# Designing a minibinder against a cyclophilin-like domain

The target is a cyclophilin-like domain-containing protein from Actinomycetes.

Target sequence: MRIQISIGGERLTATLSEGAAVRDLVAQLPVTVYMVDHGQFEKTGRLPSPLSREGQPDGADPDVGDVGYYAPGNDLVLYYGDQSYFPGIVILGRLDGDAAQRLARLDGPVRARVEARDD

Starting binder sequence: GGKMRKIDKVTVKVDGKEYIASIYKSDEGDYYIFIRDKKDDRALALVKISKKGKLSFDVAYEEDREIVKKVLEELAKKDTKVDLKKYDFKKLFE

Predicted starting complex, target first:
């Protein structure tokens, strides 16, 4: 499953895994998410509706380029830097190609339009 | 950053429903309490207790604040691996 993220004049794509969390995300697309930077490693913004944590571990250790969900804040997260394990994180998929590098060069706050991709 | 490890997992019953509280400790000495609905694993809140005893939290939805408060009150009564009785969780909701 693929999505497009239009953010700060960039058009990024991501490849999402299978599972209930991804289905819940796709079911609420398209969305506009107001994103802010945290710790120089992620852009984070609240989703309209929660994602299921079915089949997910309690937390995760995100890598650069991960697309994530921080459940206690109901936030979509785009990782452009590395961080350590934190509870409540669900990994949804990966930013394609050099998208993480392009994302890192954008200053926040920034509006992101997220939509499903037909391919 | 520092490592974080899960040190406890406790089931708490509030208003006929069960919740899970997982307690983590970071290398920096902070504690985190991850509160979830036991039935569907929906995340309600993450509570931070700093090494200096300062409390903060994220809550997924405003309407969950009263349930989170009750869960923390019941959790503080339990024999957890870290003594939670010395913290005044009511302060999160003032």

All structures and outcomes described here come from computer prediction, and none has been measured in an experiment.

## Around the target's Arg53, Ala71 and Pro72

Trial 1. The starting binder is the first working design, the one each variant is compared with. Its Ser22, on strand 2, grazes the target's Asp58, and its loop residue Ala43 rests against the target's Ala71 and Pro72. What do Ser22Thr and Ala43Met do together?

Result: The pair is predicted to be very harmful. The variant has no reliable placement on the target, so there are no new contacts to read, and either mutation could be responsible.

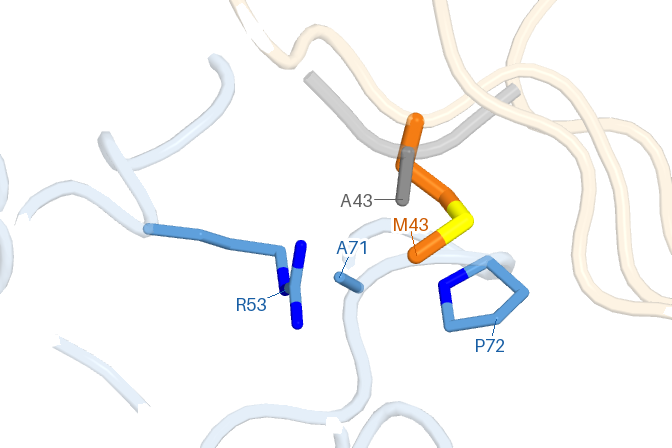
Ala43Met near the target's Arg53, Ala71 and Pro72, with the old side chain in gray, the new one in orange and target residues in blue. Dashes in these pictures mark polar contacts in a single prediction; the text follows the consensus of the predictions, so the two can differ.

Trial 2. The binder's Ala60, in another loop, makes backbone hydrogen bonds to the target's Arg46 and Pro72. What if Ala60Leu accompanies Ala43Trp, at the contact with the target's Ala71 and Pro72?

Result: These mutations are expected to hurt badly, and no dependable complex emerges. Enlarging both alanines may disturb the close approach of the two loops, although their separate effects are unknown.

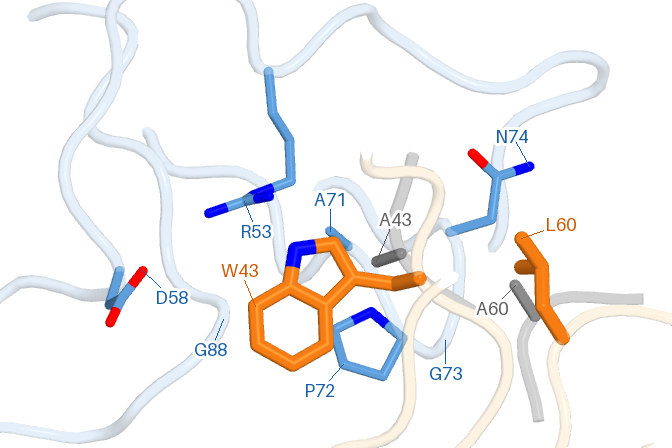
Ala43Trp and Ala60Leu, with the target's Arg53, Asp58, Ala71 to Asn74 and Gly88.

Trial 3. The binder's loop residue Asp41 holds the target's Arg53 through a salt bridge and a backbone hydrogen bond. How does Asp41Gln fare?

Result: This variant is a poorer predicted binder. Gln41 only brushes Arg53, probably because a longer, neutral side chain cannot reproduce the charge pairing. The binder's Ser22 and Phe34 gain contacts with the target's Asp58, but these do not make up the loss.

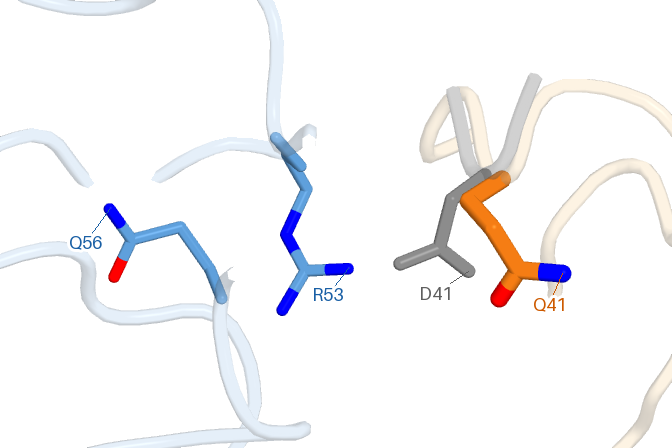
Asp41Gln beside the target's Arg53 and Gln56.

Trial 4. On strand 3, the binder's Arg36 forms a salt bridge with the target's Asp58 while lying near the like charge of the target's Arg53. What follows from reversing its charge with Arg36Glu?

Result: The reversal is expected to hurt. Glu36 pairs with Arg53 but now sits near the negative Asp58, and the binder's Asp41 loses its own bridge to Arg53. One repulsion seems to have been traded for another, with the two binder acids competing for one partner.

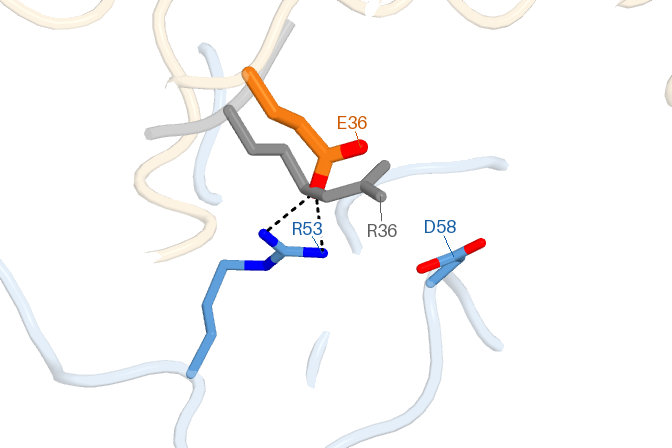
Arg36Glu with the target's Arg53 and Asp58.

Trial 5. The methyl group of the binder's Ala43 lies against the target's Ala71 and Pro72. What is the effect of adding a hydroxyl with Ala43Ser?

Result: Small as it is, the mutation is predicted to be very harmful, leaving the binder's position uncertain. A plausible reason is that the hydroxyl gives up water without finding a partner on this nonpolar patch.

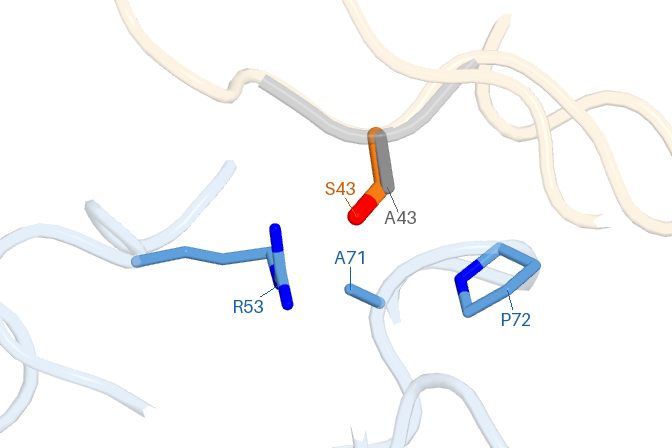
Ala43Ser, laid onto the earlier design's pose, with the target's Arg53, Ala71 and Pro72.

Trial 6. At the same contact with the target's Ala71 and Pro72, how does Ala43Asp compare with the working design?

Result: It is a far poorer predicted binder, with no well-defined docking. A carboxylate is costly to shield from water, so this fits the idea that the patch prefers a nonpolar surface.

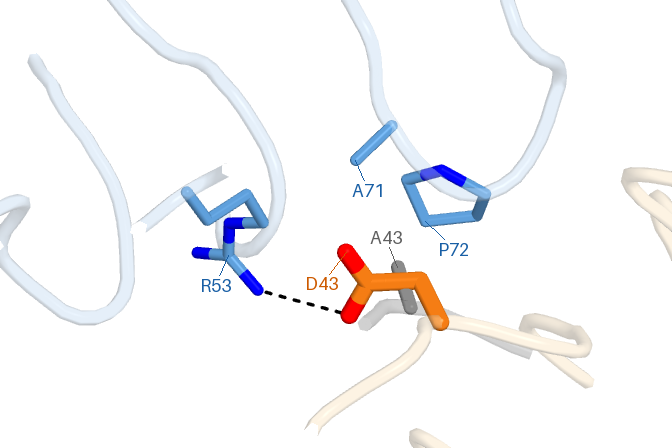
Ala43Asp near the target's Arg53, Ala71 and Pro72.

## The binder's sheet and the target's Tyr85 to Pro87

Trial 7. The binder's Tyr24, on strand 2, lies against the target's Tyr85 and Pro87 and hydrogen-bonds to the target's Asp58. Its Val71, in the first helix, makes no lasting contact with the target. What do Tyr24Phe and Val71Ile bring?

Result: The pair is predicted to be helpful, and both mutations enter the working design. Phe24 keeps the ring contacts without the hydrogen bond, Ile71 stays clear of the target, and the binder's Gly2 gains a backbone hydrogen bond to the target's Ser84. The ring may matter more than the hydroxyl, but the gain could also come from isoleucine's effect within the binder.

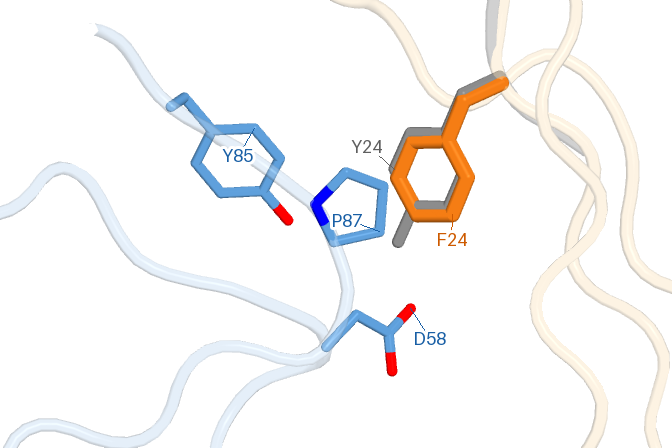
Tyr24Phe with the target's Asp58, Tyr85 and Pro87.

Trial 8. The binder's Phe24 contacts the target's Tyr85 and Pro87, while Leu46, on strand 4, nestles among the target's Tyr70, Pro72, Phe86 and Pro87. What happens with Phe24Lys and Leu46Ile?

Result: The combination is expected to hurt severely, and the binder cannot be placed with confidence. Lysine replaces a ring with a flexible, charged chain, and isoleucine branches closer to the backbone than leucine. Either could spoil the nonpolar fit.

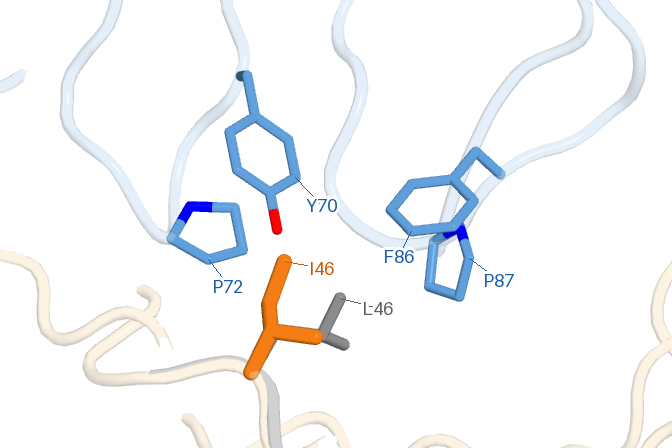
Leu46Ile, laid onto the earlier design's pose, with the target's Tyr70, Pro72, Phe86 and Pro87.

Trial 9. The binder's Asp41 pairs with the target's Arg53, and Leu46 sits among the target's aromatic and proline rings. How do Asp41Glu and Leu46Ala work out?

Result: They make a much poorer predicted binder, with no trustworthy arrangement of the two chains. Alanine would leave space among the rings, and glutamate keeps the charge but changes its reach. This trial cannot separate those effects.

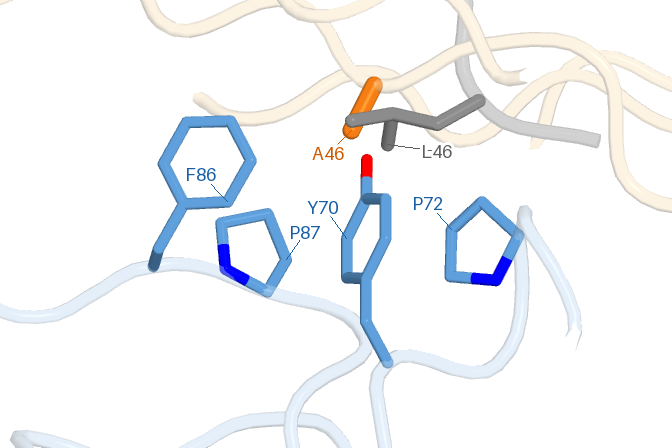
Leu46Ala with the target's Tyr70, Pro72, Phe86 and Pro87.

Trial 10. The binder's Lys9, on strand 1, has no consistent contact with the target. What does Lys9Glu do?

Result: The mutation is predicted to be harmless but brings no clear gain, so Lys9 stays. Glu9 comes near the like charge of the target's Asp58. Perhaps water screens the repulsion at this edge of the interface.

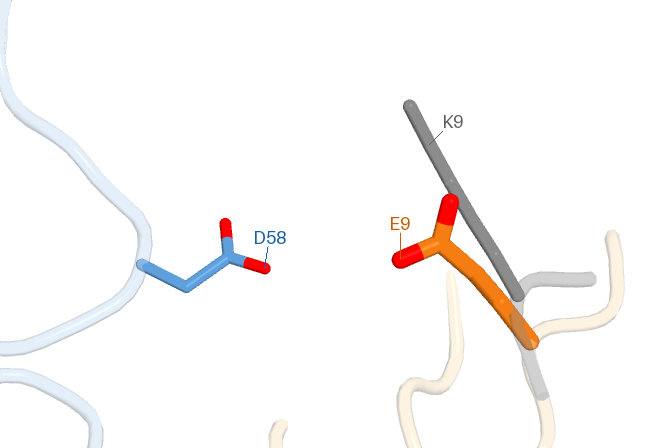
Lys9Glu and the target's Asp58.

Trial 11. The binder's Leu46 touches the target's Tyr70, Pro72, Phe86 and Pro87. How does an aromatic side chain fare there, with Leu46Phe?

Result: Phenylalanine is predicted to be very harmful, and no convincing bound position is found. Since this mutation is made alone, it suggests that being hydrophobic is not enough here and that the site needs something close to leucine's size and shape.

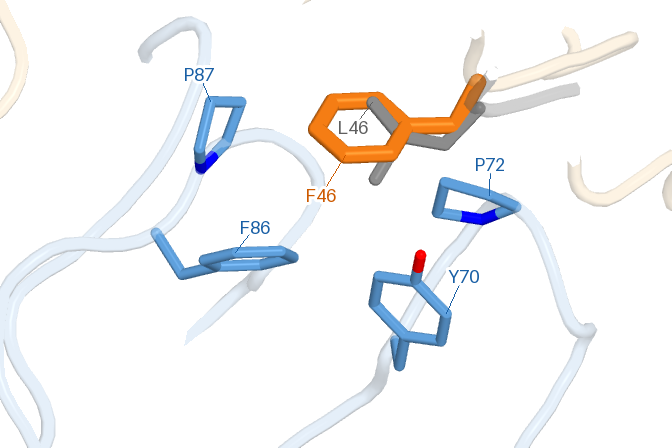
Leu46Phe with the target's Tyr70, Pro72, Phe86 and Pro87.

## Loops and strands facing the target's Arg53 and Tyr70 to Asn74

Trial 12. In the working design, the binder's Asp41 bridges to the target's Arg53, and Ala43 touches the target's Ala71. What comes of Asp41Asn with Ala43Tyr?

Result: Together they are expected to hurt. Asn41 hydrogen-bonds to Arg53 and to the backbone of the target's Gln56, but the salt bridge is gone. Tyr43 lies against Ala71 and Pro72, so a large residue can fit here, at least alongside Asn41. The binder's Ser22 gains a bond to the target's Asp58, while its Gly2, Phe34 and Leu46 lose contacts with the target's Ser84, Pro72 and Tyr70, respectively. Both the lost charge and the shifted packing may contribute.

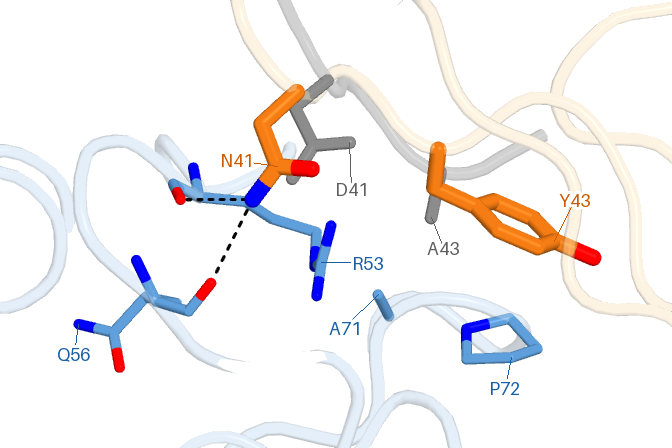
Asp41Asn and Ala43Tyr with the target's Arg53, Gln56, Ala71 and Pro72.

Trial 13. The binder has its own Asp58, on strand 5, which hydrogen-bonds to the target's Tyr70 and touches Tyr70 and Pro72. Its Phe24 meets the target's Tyr85 and Pro87. What do Phe24His and Asp58Tyr do?

Result: This is a far poorer predicted binder. His24 keeps only Pro87, Tyr58 scarcely reaches Tyr70 and Pro72, and the binder's Leu46 also loses Tyr70. The missing hydrogen bond and the thinner packing are both plausible causes.

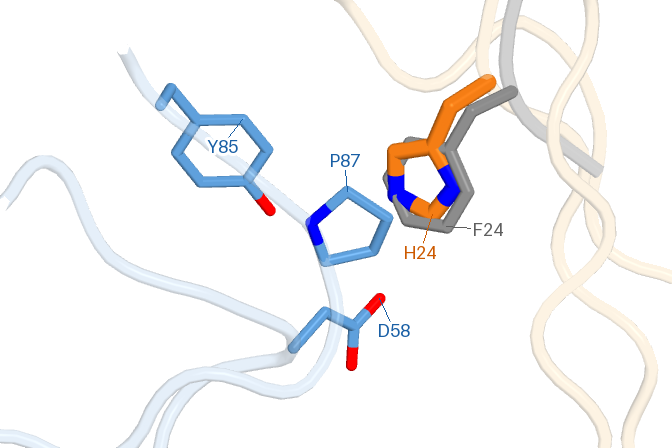
Phe24His with the target's Asp58, Tyr85 and Pro87.

Trial 14. On strand 3, the binder's Phe34 contacts the target's Arg53, Asp58, Pro72, Pro87 and Gly88. Ala45, on strand 4, just grazes that Pro72. What is the outcome of Phe34Tyr with Ala45Leu?

Result: The pair is expected to hurt a great deal. Tyr34 keeps its neighbours and adds a hydrogen bond to Arg53, while Leu45 still hardly meets Pro72. Elsewhere, the binder's Gly2, Leu46 and Tyr61 lose contacts with the target's Ser84, Tyr70 and Asn74, respectively. The added bulk may shift the binder, but the local contacts do not explain so large a drop.

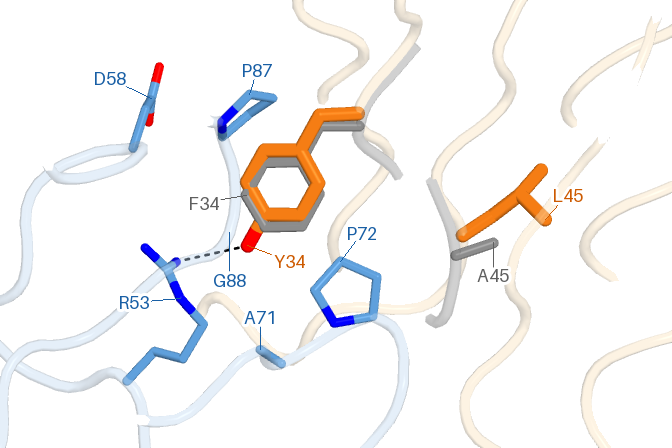
Phe34Tyr and Ala45Leu with the target's Arg53, Asp58, Ala71, Pro72, Pro87 and Gly88.

Trial 15. The binder's loop residue Tyr61 rests on the target's Pro50 and Asn74 and hydrogen-bonds to Asn74. What does removing its hydroxyl with Tyr61Phe do?

Result: The mutation is expected to help, and it joins the working design. Phe61 keeps both packing partners without the hydrogen bond. The binder's Arg42 now reaches Pro50, while its Phe24 loses the target's Tyr85. The ring seems to be what counts, and the hydroxyl's bond may not have repaid the cost of leaving water.

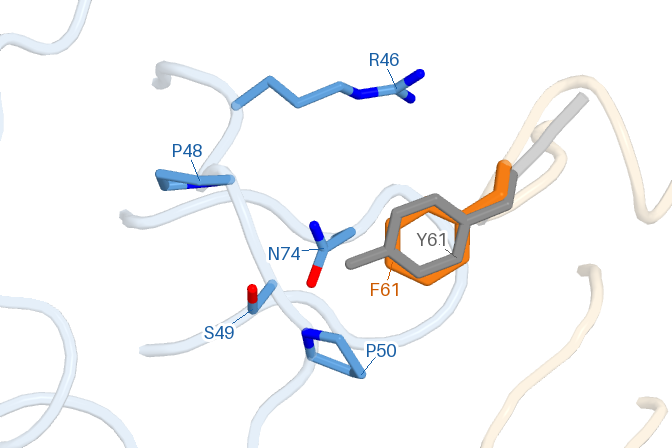
Tyr61Phe with the target's Arg46, Pro48, Ser49, Pro50 and Asn74.

Trial 16. The binder's Asp58 lies against the target's Tyr70 and hydrogen-bonds to it. How does Asp58Val fare?

Result: Valine is predicted to be very harmful, leaving the docking unresolved. Its side chain cannot form hydrogen bonds. Together with the bond lost by Tyr58 earlier, this suggests that a short acceptor suits Tyr70.

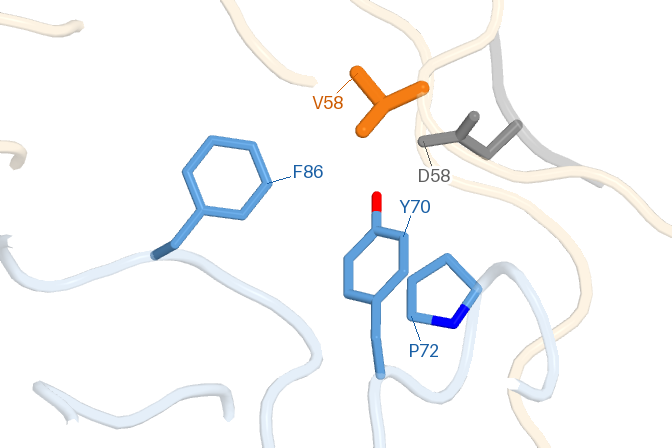
Asp58Val, laid onto the earlier design's pose, with the target's Tyr70, Pro72 and Phe86.

Trial 17. The binder's Asp41 engages the target's Arg53 by both a salt bridge and a backbone hydrogen bond. What happens with Asp41Pro?

Result: The variant is a much poorer predicted binder, and its placement is unreliable. Proline removes the charge and restricts the backbone, which may also reshape the loop that carries Ala43.

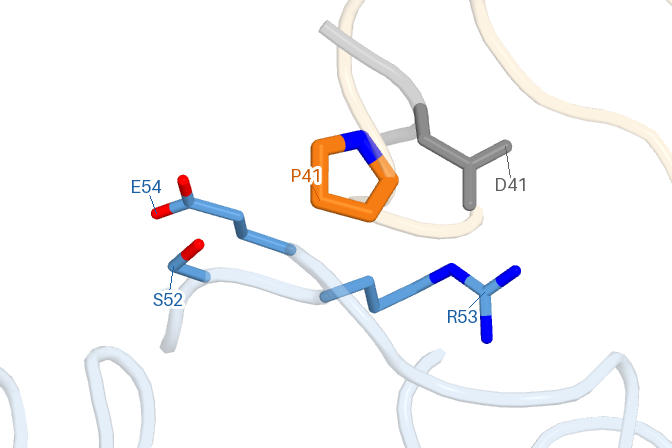
Asp41Pro, laid onto the earlier design's pose, with the target's Ser52, Arg53 and Glu54.

## The interface as a whole

The best design comes from trial 15 and carries Tyr24Phe, Tyr61Phe and Val71Ile. It is a far better predicted binder than the start, with a confidently modelled interface.

Final binder sequence: GGKMRKIDKVTVKVDGKEYIASIFKSDEGDYYIFIRDKKDDRALALVKISKKGKLSFDVAFEEDREIVKKILEELAKKDTKVDLKKYDFKKLFE

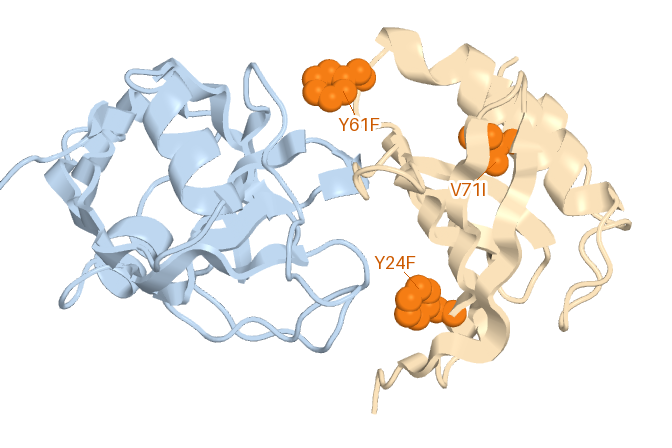
The whole final complex, with the target in pale blue, the binder in pale orange and the side chains that differ from the start as orange spheres.

The predictions favor a closely fitted nonpolar surface over the target's Pro72, Phe86 and Pro87. The binder supplies it with Leu46 and Phe34, flanked by Phe24 and the untested Met4 and Tyr32. Leucine is preferred to phenylalanine at binder position 46, and plain aromatic rings suit positions 24 and 61, the latter against the target's Pro50 and Asn74. Alanine remains the best residue tried at binder position 43, facing the target's Ala71 and Pro72.

Around this surface, the predictions favor specific polar pairings: binder Asp41 with target Arg53, binder Asp58 with target Tyr70, and binder Arg36 and the untested Lys6 with target Asp58. Backbone hydrogen bonds link the binder's Val59 and Ala60 to the target's Arg46 and Pro72.

The predictions argue against small polar or acidic residues at binder position 43, losing the charge at 41, reversing it at 36, and giving up the hydrogen bond at 58. They also caution against counting on extra hydrogen bonds: both improvements give one up, while variants that add some can still be poorer predicted binders.